# Fitting a helical minibinder to a bacterial cytidine deaminase

The surface this binder covers lies at the N-terminal end of a bacterial cytidine deaminase. It takes in the first few residues of the chain, one face of the helix that follows, and a neighbouring loop and stretch of strand. The binder has 63 residues and lays two helices across this patch.

Target sequence: MLINDKVLLQMANDARKNAYCPYSKFPVGAALLCSDGAVFTGVNVENAVNGLSICAERTAIFKAISEGHHDFVKLAVSCASDACRPCGACRQVIFEHAPEIEILMGNPDGSFVRTTIRDLLPEAFERPG

Starting binder: GHGIIIKIILKIMKKILIKILLKLQKIYVRLKKTKSNKKTIKTVETLINTTQNLIEILSDLEP

Co-folded model of the target and the binder:
Amino acid sequence: MLINDKVLLQMANDARKNAYCPYSKFPVGAALLCSDGAVFTGVNVENAVNGLSICAERTAIFKAISEGHHDFVKLAVSCASDACRPCGACRQVIFEHAPEIEILMGNPDGSFVRTTIRDLLPEAFERPG
Amino acid sequence: GHGIIIKIILKIMKKILIKILLKLQKIYVRLKKTKSNKKTIKTVETLINTTQNLIEILSDLEP
Repeated sequence: MLINDKVLLQMANDARKNAYCPYSKFPVGAALLCSDGAVFTGVNVENAVNGLSICAERTAIFKAISEGHHDFVKLAVSCASDACRPCGACRQVIFEHAPEIEILMGNPDGSFVRTTIRDLLPEAFERPG
Repeated sequence: GHGIIIKIILKIMKKILIKILLKLQKIYVRLKKTKSNKKTIKTVETLINTTQNLIEILSDLEP
């Protein structure tokens, strides 16, 4: 796969400006790289009822799945925080669909911290069998 | 001034380059899957790398 990590993170960063985050005022962007070379971006889409808010990572994953992509290689996340981290609910969704995925947690300067979903969500919930 | 116009142009250029990169990546994956001519695959690989270098240069120029 030839799309490099810095460019994938830049795609996540560019997507951030489309976020709908009137409550947190904290835009987050994500870029999901599929094994066939496709990339899907996502942004947080908030709701007045917090339980209805959807994070950038889930937005990207659900878009990809709805277009028939199921094999995910790498996910970049961008926001104003150092090592932009997925929230706990997003970690469970990421694990469900891509338990071996590599995650790039972006820093504001364009660098990143590399990790895996298994490191972020150790002993993740799985249904038996 | 003209500084704002330059920033807008750089953003537009980067968006165009990203679109080109994604198209090249899909072509590359298809060429590898079909085991196409090695010279053609190498040419597309070079275009992908060059396009990514340009995107990084433009990103470094943004404040």

Every structure and every effect on binding described here is predicted by computation, not measured. Each design is made from the best one so far, called the reference, and compared with it. A swap is carried forward only when its design becomes the new reference. All swaps are in the binder.

## Rim and centre of the patch

What happens with E45F, which puts an aromatic ring on helix 2?

The design is predicted to bind worse. In the reference, the binder's Glu45 rests against the target's Leu2. Phenylalanine might seem a natural partner for leucine, but the variant has no reliable pose, so there are no new contacts to explain the result.

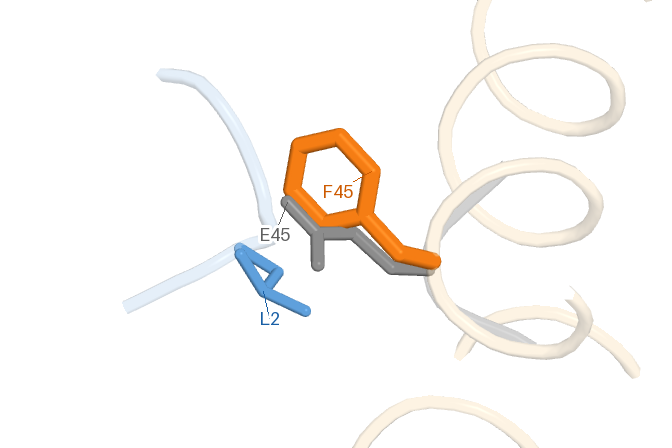
E45F beside the target's Leu2, with the old side chain in gray, the new one in orange and target residues in blue. The close-ups each come from a single predicted structure, whose polar contacts are dashed; the text goes by what most predictions agree on, which may be fewer bonds.

How does Y28I, on helix 1, compare?

Predicted affinity falls. The binder's Tyr28 also leans on the target's Leu2, and with isoleucine the complex cannot be modelled with confidence. A short, branched side chain may be unable to cover the leucine as a broad ring does.

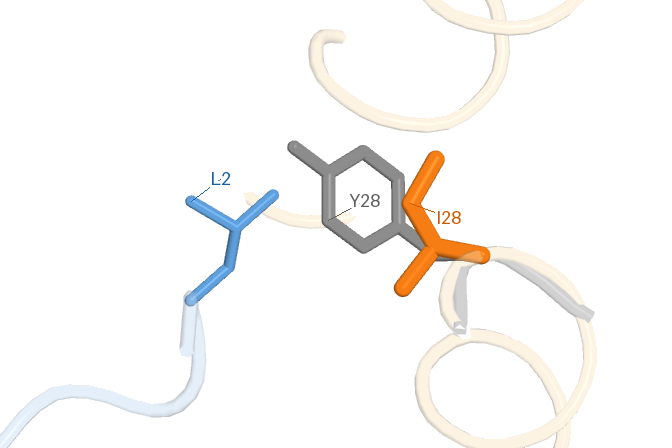
Y28I and the target's Leu2, with the variant laid onto the reference pose.

What does S59V do near the end of helix 2?

It is predicted to bind better, and it becomes the reference. The binder's Ser59 both touches the target's Gln10 and forms a hydrogen bond with it. Valine gives up the bond but keeps the packing, while the binder's Asp60 gains a salt bridge to the target's Lys6. Nonpolar contact with the glutamine may be worth more here than a hydrogen bond that water could equally supply.

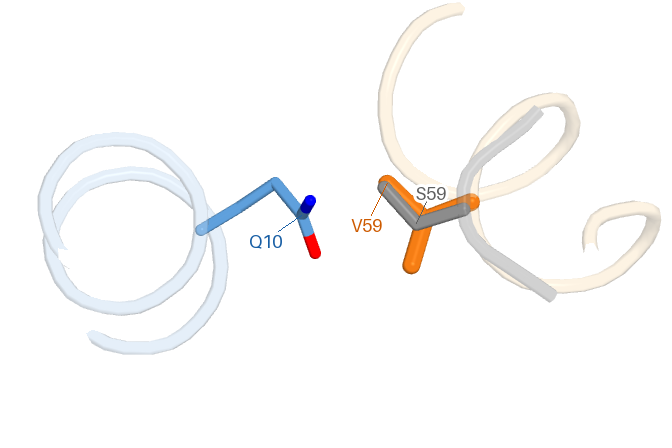
S59V next to the target's Gln10.

What follows from V29R, a long cationic side chain on helix 1?

Predicted affinity drops. The binder's Val29 sits against the target's Met1 and Asp36, whereas arginine lies on Ala38 and forms no salt bridge. Contacts shift along the helix too: the binder's Lys26 leaves Ala38, and its Lys14 trades a salt bridge with the target's Asp14 for a hydrogen bond to Gln10. The larger residue seems to disturb how the helix sits.

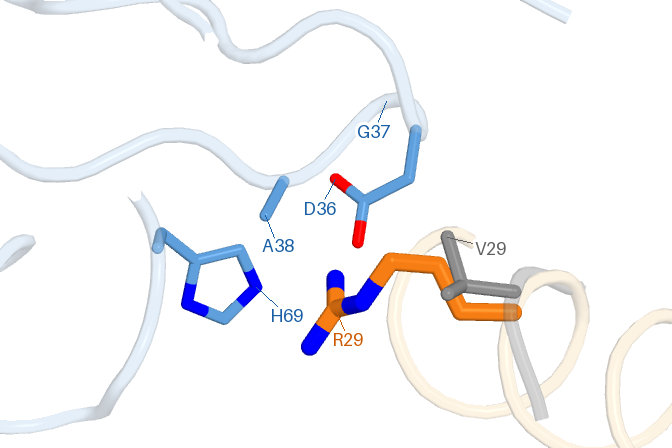
V29R with the target's Asp36, Gly37, Ala38 and His69, the old binder laid onto the new pose.

Q25W and Q52W place a tryptophan on each helix; how does this design fare?

It is predicted to bind far worse. In the reference, both glutamines pack against the target's Ile3 and form hydrogen bonds to the backbone of its Leu2, and the binder's Gln52 also bonds to the target's Asn4. No dependable pose emerges with the tryptophans. Crowding and lost hydrogen bonds are plausible causes, though the blame cannot be divided between the swaps.

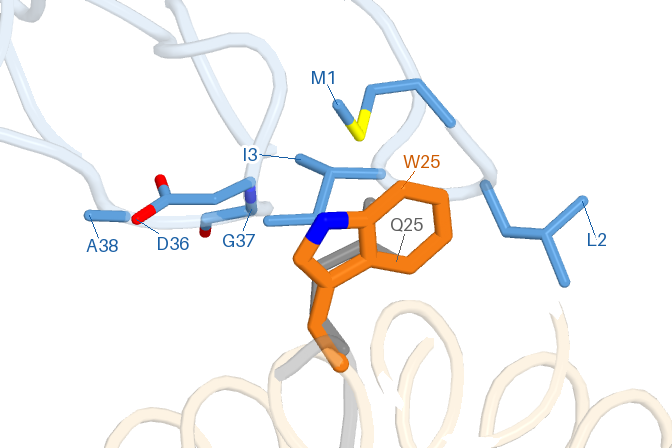
Q25W among the target's Met1 to Ile3 and Asp36 to Ala38, with the variant laid onto the reference pose.

What about Q52E, which keeps the shape but changes the chemistry?

The design is predicted to bind worse. Glutamate still bonds to the backbone of the target's Asn4 and packs on Asn4 and Val7. It loses the bonds to the Leu2 backbone and the Asn4 side chain, along with the Ile3 contact. Glutamine's amide can both donate and accept hydrogen bonds, while a carboxylate only accepts, so this site probably needs the donor.

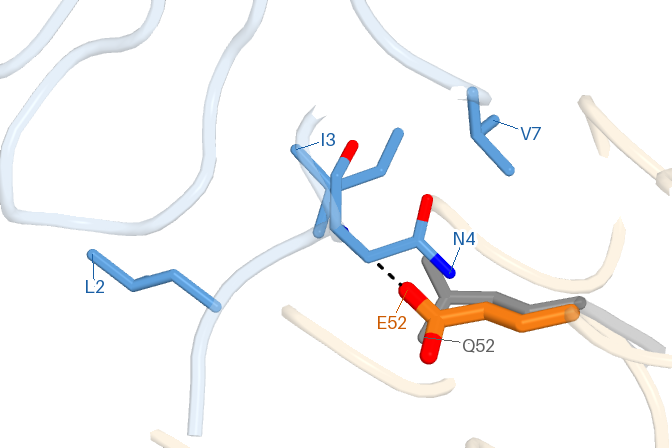
Q52E with the target's Leu2, Ile3, Asn4 and Val7.

Where does Y28Q leave the binder?

Predicted affinity falls sharply. The ring that covers the target's Leu2 gives way to a flexible polar chain, and the model settles on no trustworthy pose. Taken with Y28I, this suggests that position 28 needs a broad, flat surface that neither replacement offers.

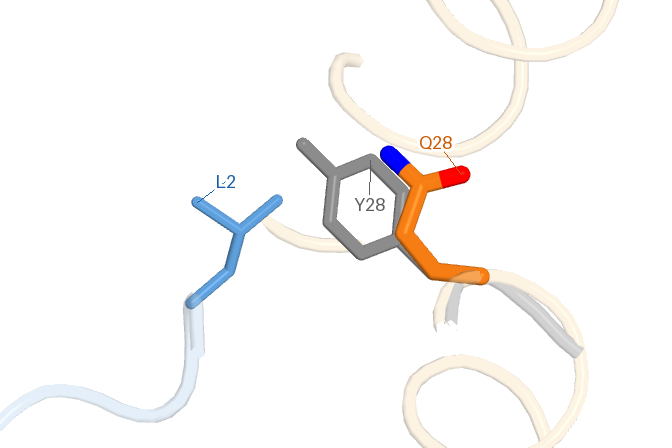
Y28Q near the target's Leu2, with the variant laid onto the reference pose.

## The binder's C-terminal end

What is the effect of P63Q, at the last residue of the chain?

Predicted affinity is essentially unchanged, and the reference stays. Neither proline nor glutamine makes a lasting contact with the target. The binder's Glu56 and Asp60 both lose touch with the target's Lys6 at no evident cost, which suggests that those contacts contribute little.

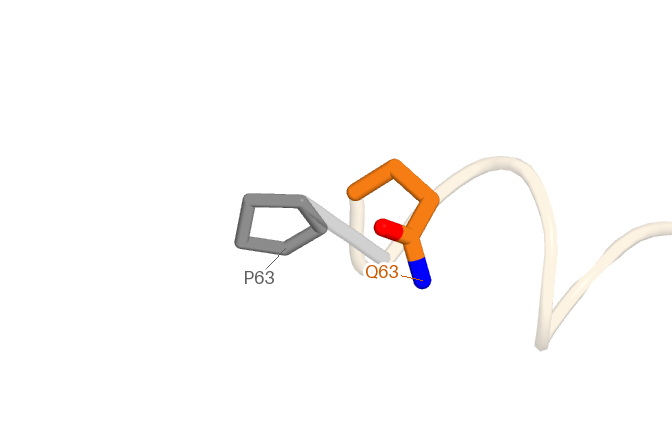
P63Q, with no target residue close enough to be drawn.

How does E56M, on helix 2, turn out?

This design is predicted to bind better and takes over as the reference. The binder's Glu56 forms a hydrogen bond with the target's Asn4 and touches Lys6. Methionine drops that bond and packs on both Lys6 and Val7, while the binder's Ile55 loses its Val7 contact and Asp60 its salt bridge. A flexible nonpolar chain likely suits the surface formed by the valine and the lysine's hydrocarbon stem.

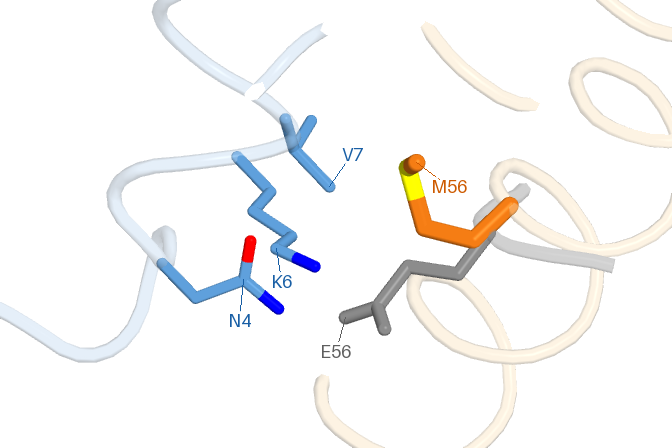
E56M with the target's Asn4, Lys6 and Val7.

## The face of helix 1

What comes of combining L22F with V29R?

Predicted affinity goes down. At binder position 22, phenylalanine touches the target's Met11 and Val39, just as leucine does. Arg29 now forms a salt bridge with the target's Asp36 and a hydrogen bond to His69, but the binder's Ile18 slips off Met11. Since V29R alone lowers predicted affinity on an earlier reference, it may account for the result, and the effect of L22F remains unknown.

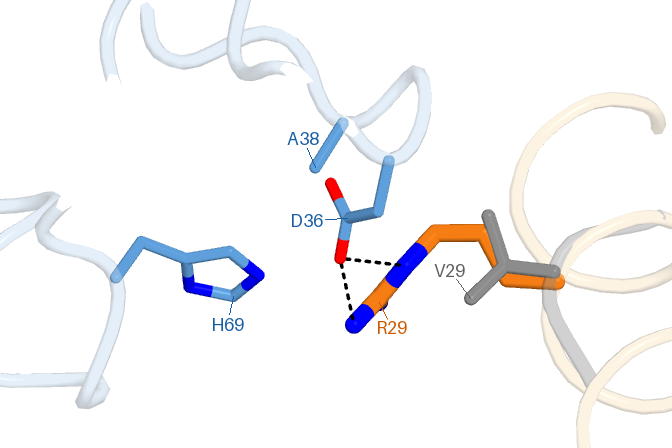
V29R with the target's Asp36, Ala38 and His69, the old binder laid onto the new pose.

And what comes of combining K15R with Y28W?

Predicted affinity rises, and both swaps enter the reference. The binder's Trp28 packs on the target's Leu2, as tyrosine does. Lys15 has no stable contact, whereas Arg15 reaches the target's Lys17, bringing like charges close together. The binder's Ile18 also gains contact with the target's Gln10 and Asp14. A larger ring over Leu2 would fit the earlier results at position 28, but neither swap is tested alone, so neither can claim the gain.

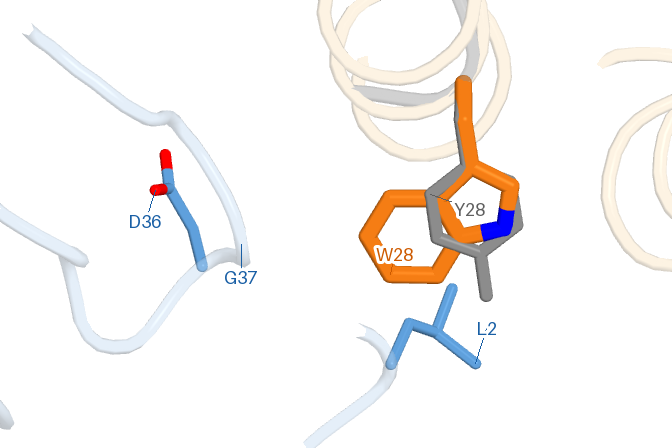
Y28W with the target's Leu2, Asp36 and Gly37, the old binder laid onto the new pose.

## Along helix 2

What does M56E, a return to the starting residue, do to this reference?

The design is predicted to bind much worse. Glutamate recovers the hydrogen bond to the target's Asn4 but loses methionine's packing on Lys6 and Val7. On the other helix, the binder's Arg15 leaves the target's Lys17. The comparison now points the same way in both directions, supporting the inference that nonpolar packing at position 56 outweighs the hydrogen bond.

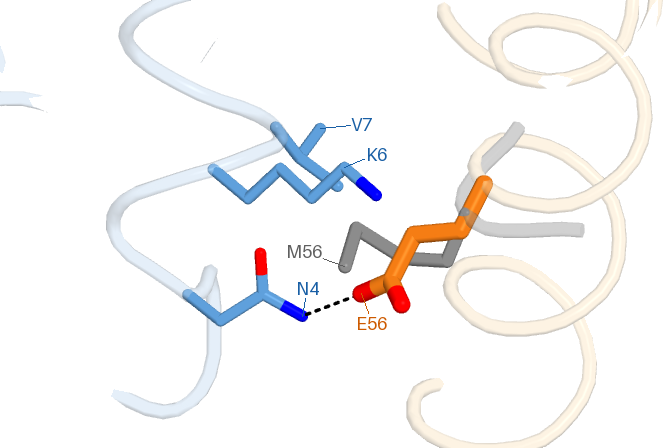
M56E with the target's Asn4, Lys6 and Val7.

How does the binder respond to N49E?

Its predicted affinity falls. The binder's Asn49 only grazes the target's Leu2, and glutamate makes no consistent contact. Farther away, the binder's Arg15 leaves the target's Lys17, and its Lys14 switches from Gln10 to Asp14. The local contacts are too slight to explain the loss.

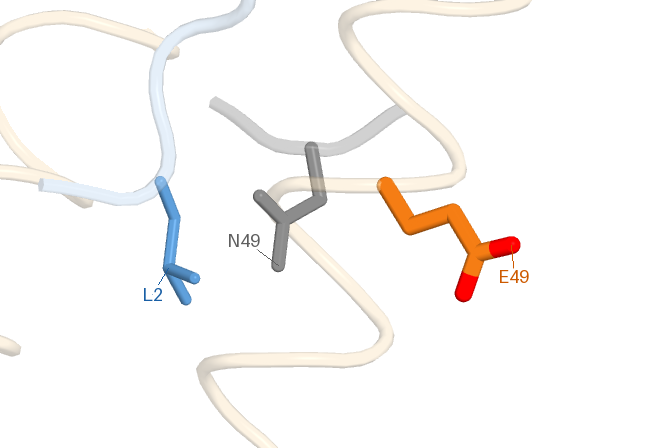
N49E near the target's Leu2.

What happens when E45K reverses a charge?

The design is predicted to bind worse. In this reference the binder's Glu45 hardly reaches the target's Leu2, while lysine packs against it, so the contacts do not account for the outcome. Both replacements tried here remove a negative charge from a lysine-rich binder, and that charge may matter more than touching Leu2.

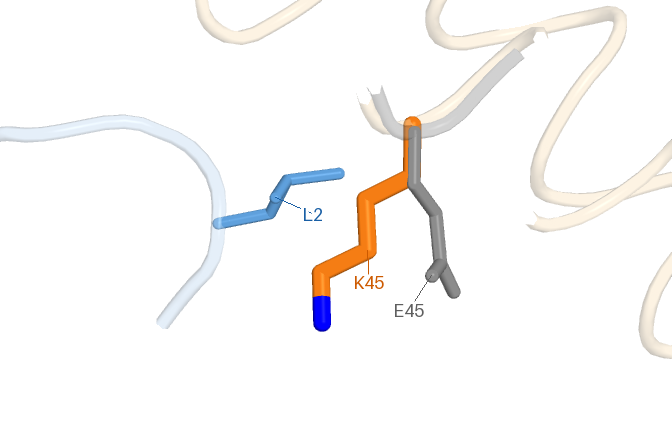
E45K beside the target's Leu2.

What is the result of G1N, at the binder's first residue, together with M56E?

Predicted affinity drops steeply. Position 1 has no lasting contact with the target before or after. Glu56 bonds to the target's Asn4 and this time touches Lys6, but still misses Val7. M56E alone causes a large predicted loss on the same reference, so it is enough to explain this one.

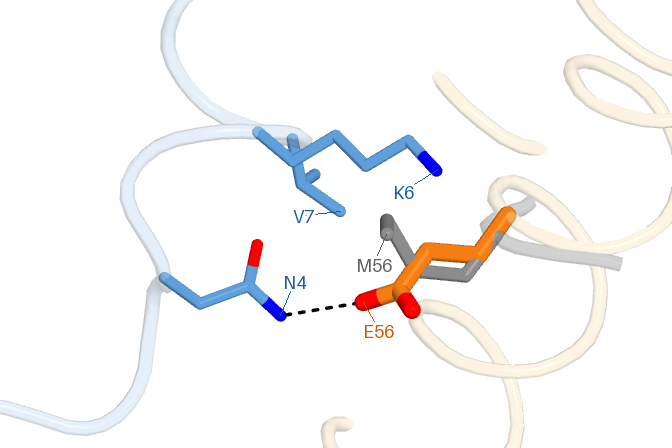
M56E, from the design that also carries G1N, with the target's Asn4, Lys6 and Val7.

## From the target's strands to the binder's tail

How does Q25I, in the middle of the helix 1 contact face, compare?

The design is predicted to bind about as well, and the reference is unchanged. The binder's Gln25 packs on the target's Ile3 and Gly37 and bonds to the Gly37 backbone. Isoleucine keeps Ile3 and picks up Ala38 and Val39, while the binder's Lys32 gains a hydrogen bond to the backbone of the target's Asp36. The new contacts appear to offset the lost bond.

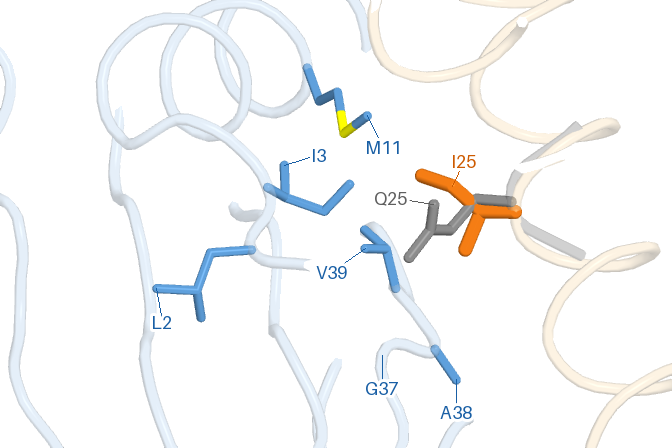
Q25I with the target's Leu2, Ile3, Met11 and Gly37 to Val39.

What does V29R do alone on the present reference?

It is predicted to bind far worse. The binder's Val29 packs on the target's Asp36, Gly37 and Ala38. Arginine keeps all of these and adds a salt bridge and a backbone hydrogen bond with Asp36, plus a hydrogen bond to His69. These additions would suggest the opposite outcome. Perhaps fixing a long, well-hydrated side chain in place costs more than exposed polar contacts return, which would fit every design carrying Arg29.

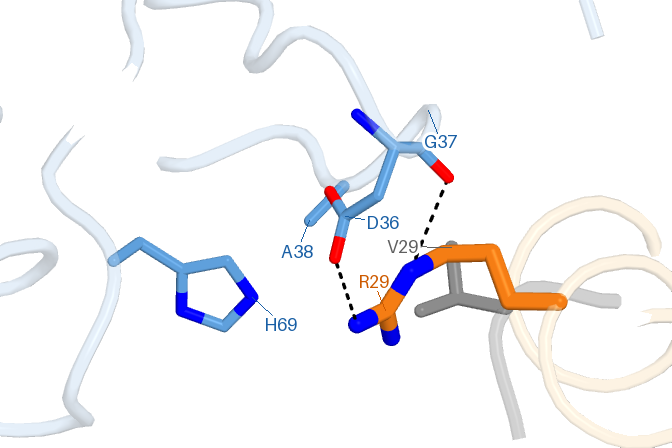
V29R with the target's Asp36, Gly37, Ala38 and His69.

What about an arginine at another helix 1 position, in L22R?

Predicted affinity falls a long way. The binder's Leu22 lies on the target's Met11 and Val39, and the arginine variant yields no convincing pose. Pressing a charge against these nonpolar residues would strip it of water without supplying a partner, a likely reason for the loss.

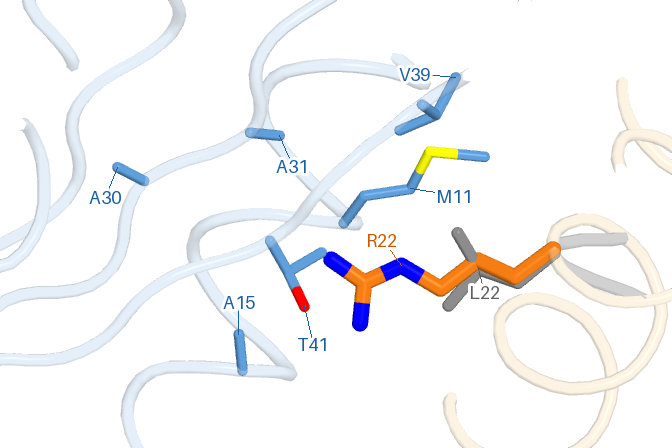
L22R near the target's Met11, Val39 and Thr41, with the variant laid onto the reference pose.

How does M56E fare when paired with P63Q?

The pair is predicted to bind much worse. Glu56 again bonds to the target's Asn4 and gives up the packing on Lys6 and Val7, while Gln63 just brushes the target's Asp109. P63Q alone is neutral on an earlier reference, so position 56 is the probable cause.

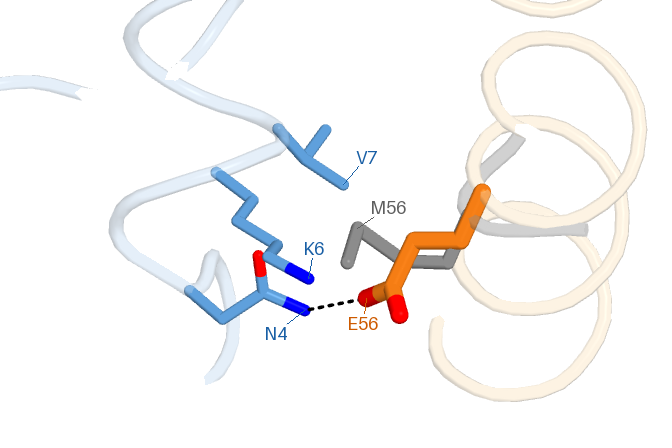
M56E, from the design that also carries P63Q, with the target's Asn4, Lys6 and Val7.

## What this surface asks of a binder

The best design carries K15R, Y28W, E56M and S59V. It is predicted to bind far better than the starting binder, and its interface is modelled with confidence.

Final binder: GHGIIIKIILKIMKRILIKILLKLQKIWVRLKKTKSNKKTIKTVETLINTTQNLIMILVDLEP

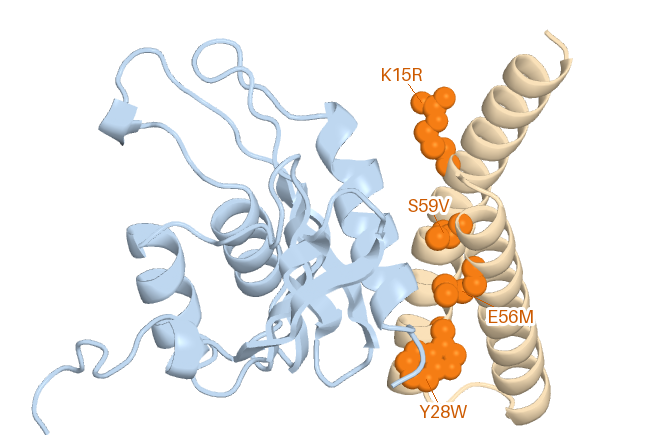
The whole final complex, with the target in pale blue, the binder in pale orange and the side chains that differ from the start as orange spheres.

On helix 1, the predictions favor a large aromatic residue at position 28 over the target's Leu2, and compact valine at 29 against Asp36 to Ala38. Leucine at 22 covers the target's Met11 and Val39, supported by the binder's Ile18 and Leu21, which are not varied. Position 25 accepts glutamine or isoleucine. Arg15 comes with the best design, but its own value is unresolved.

On helix 2, they favor glutamine at 52, whose amide bonds to the backbone of the target's Leu2 and Asn4. Beyond it they favor nonpolar side chains: methionine at 56 against the target's Lys6 and Val7, and valine at 59 against Gln10. Glu45 and Asn49 are best left in place, although their contacts do not show why.

The predictions argue against arginine at 22 or 29, glutamate at 52 or 56, isoleucine or glutamine at 28, and tryptophans at 25 and 52 together. Overall, they favor close nonpolar packing around a well-placed amide, and an extra salt bridge or hydrogen bond at the rim is no assurance of higher predicted affinity.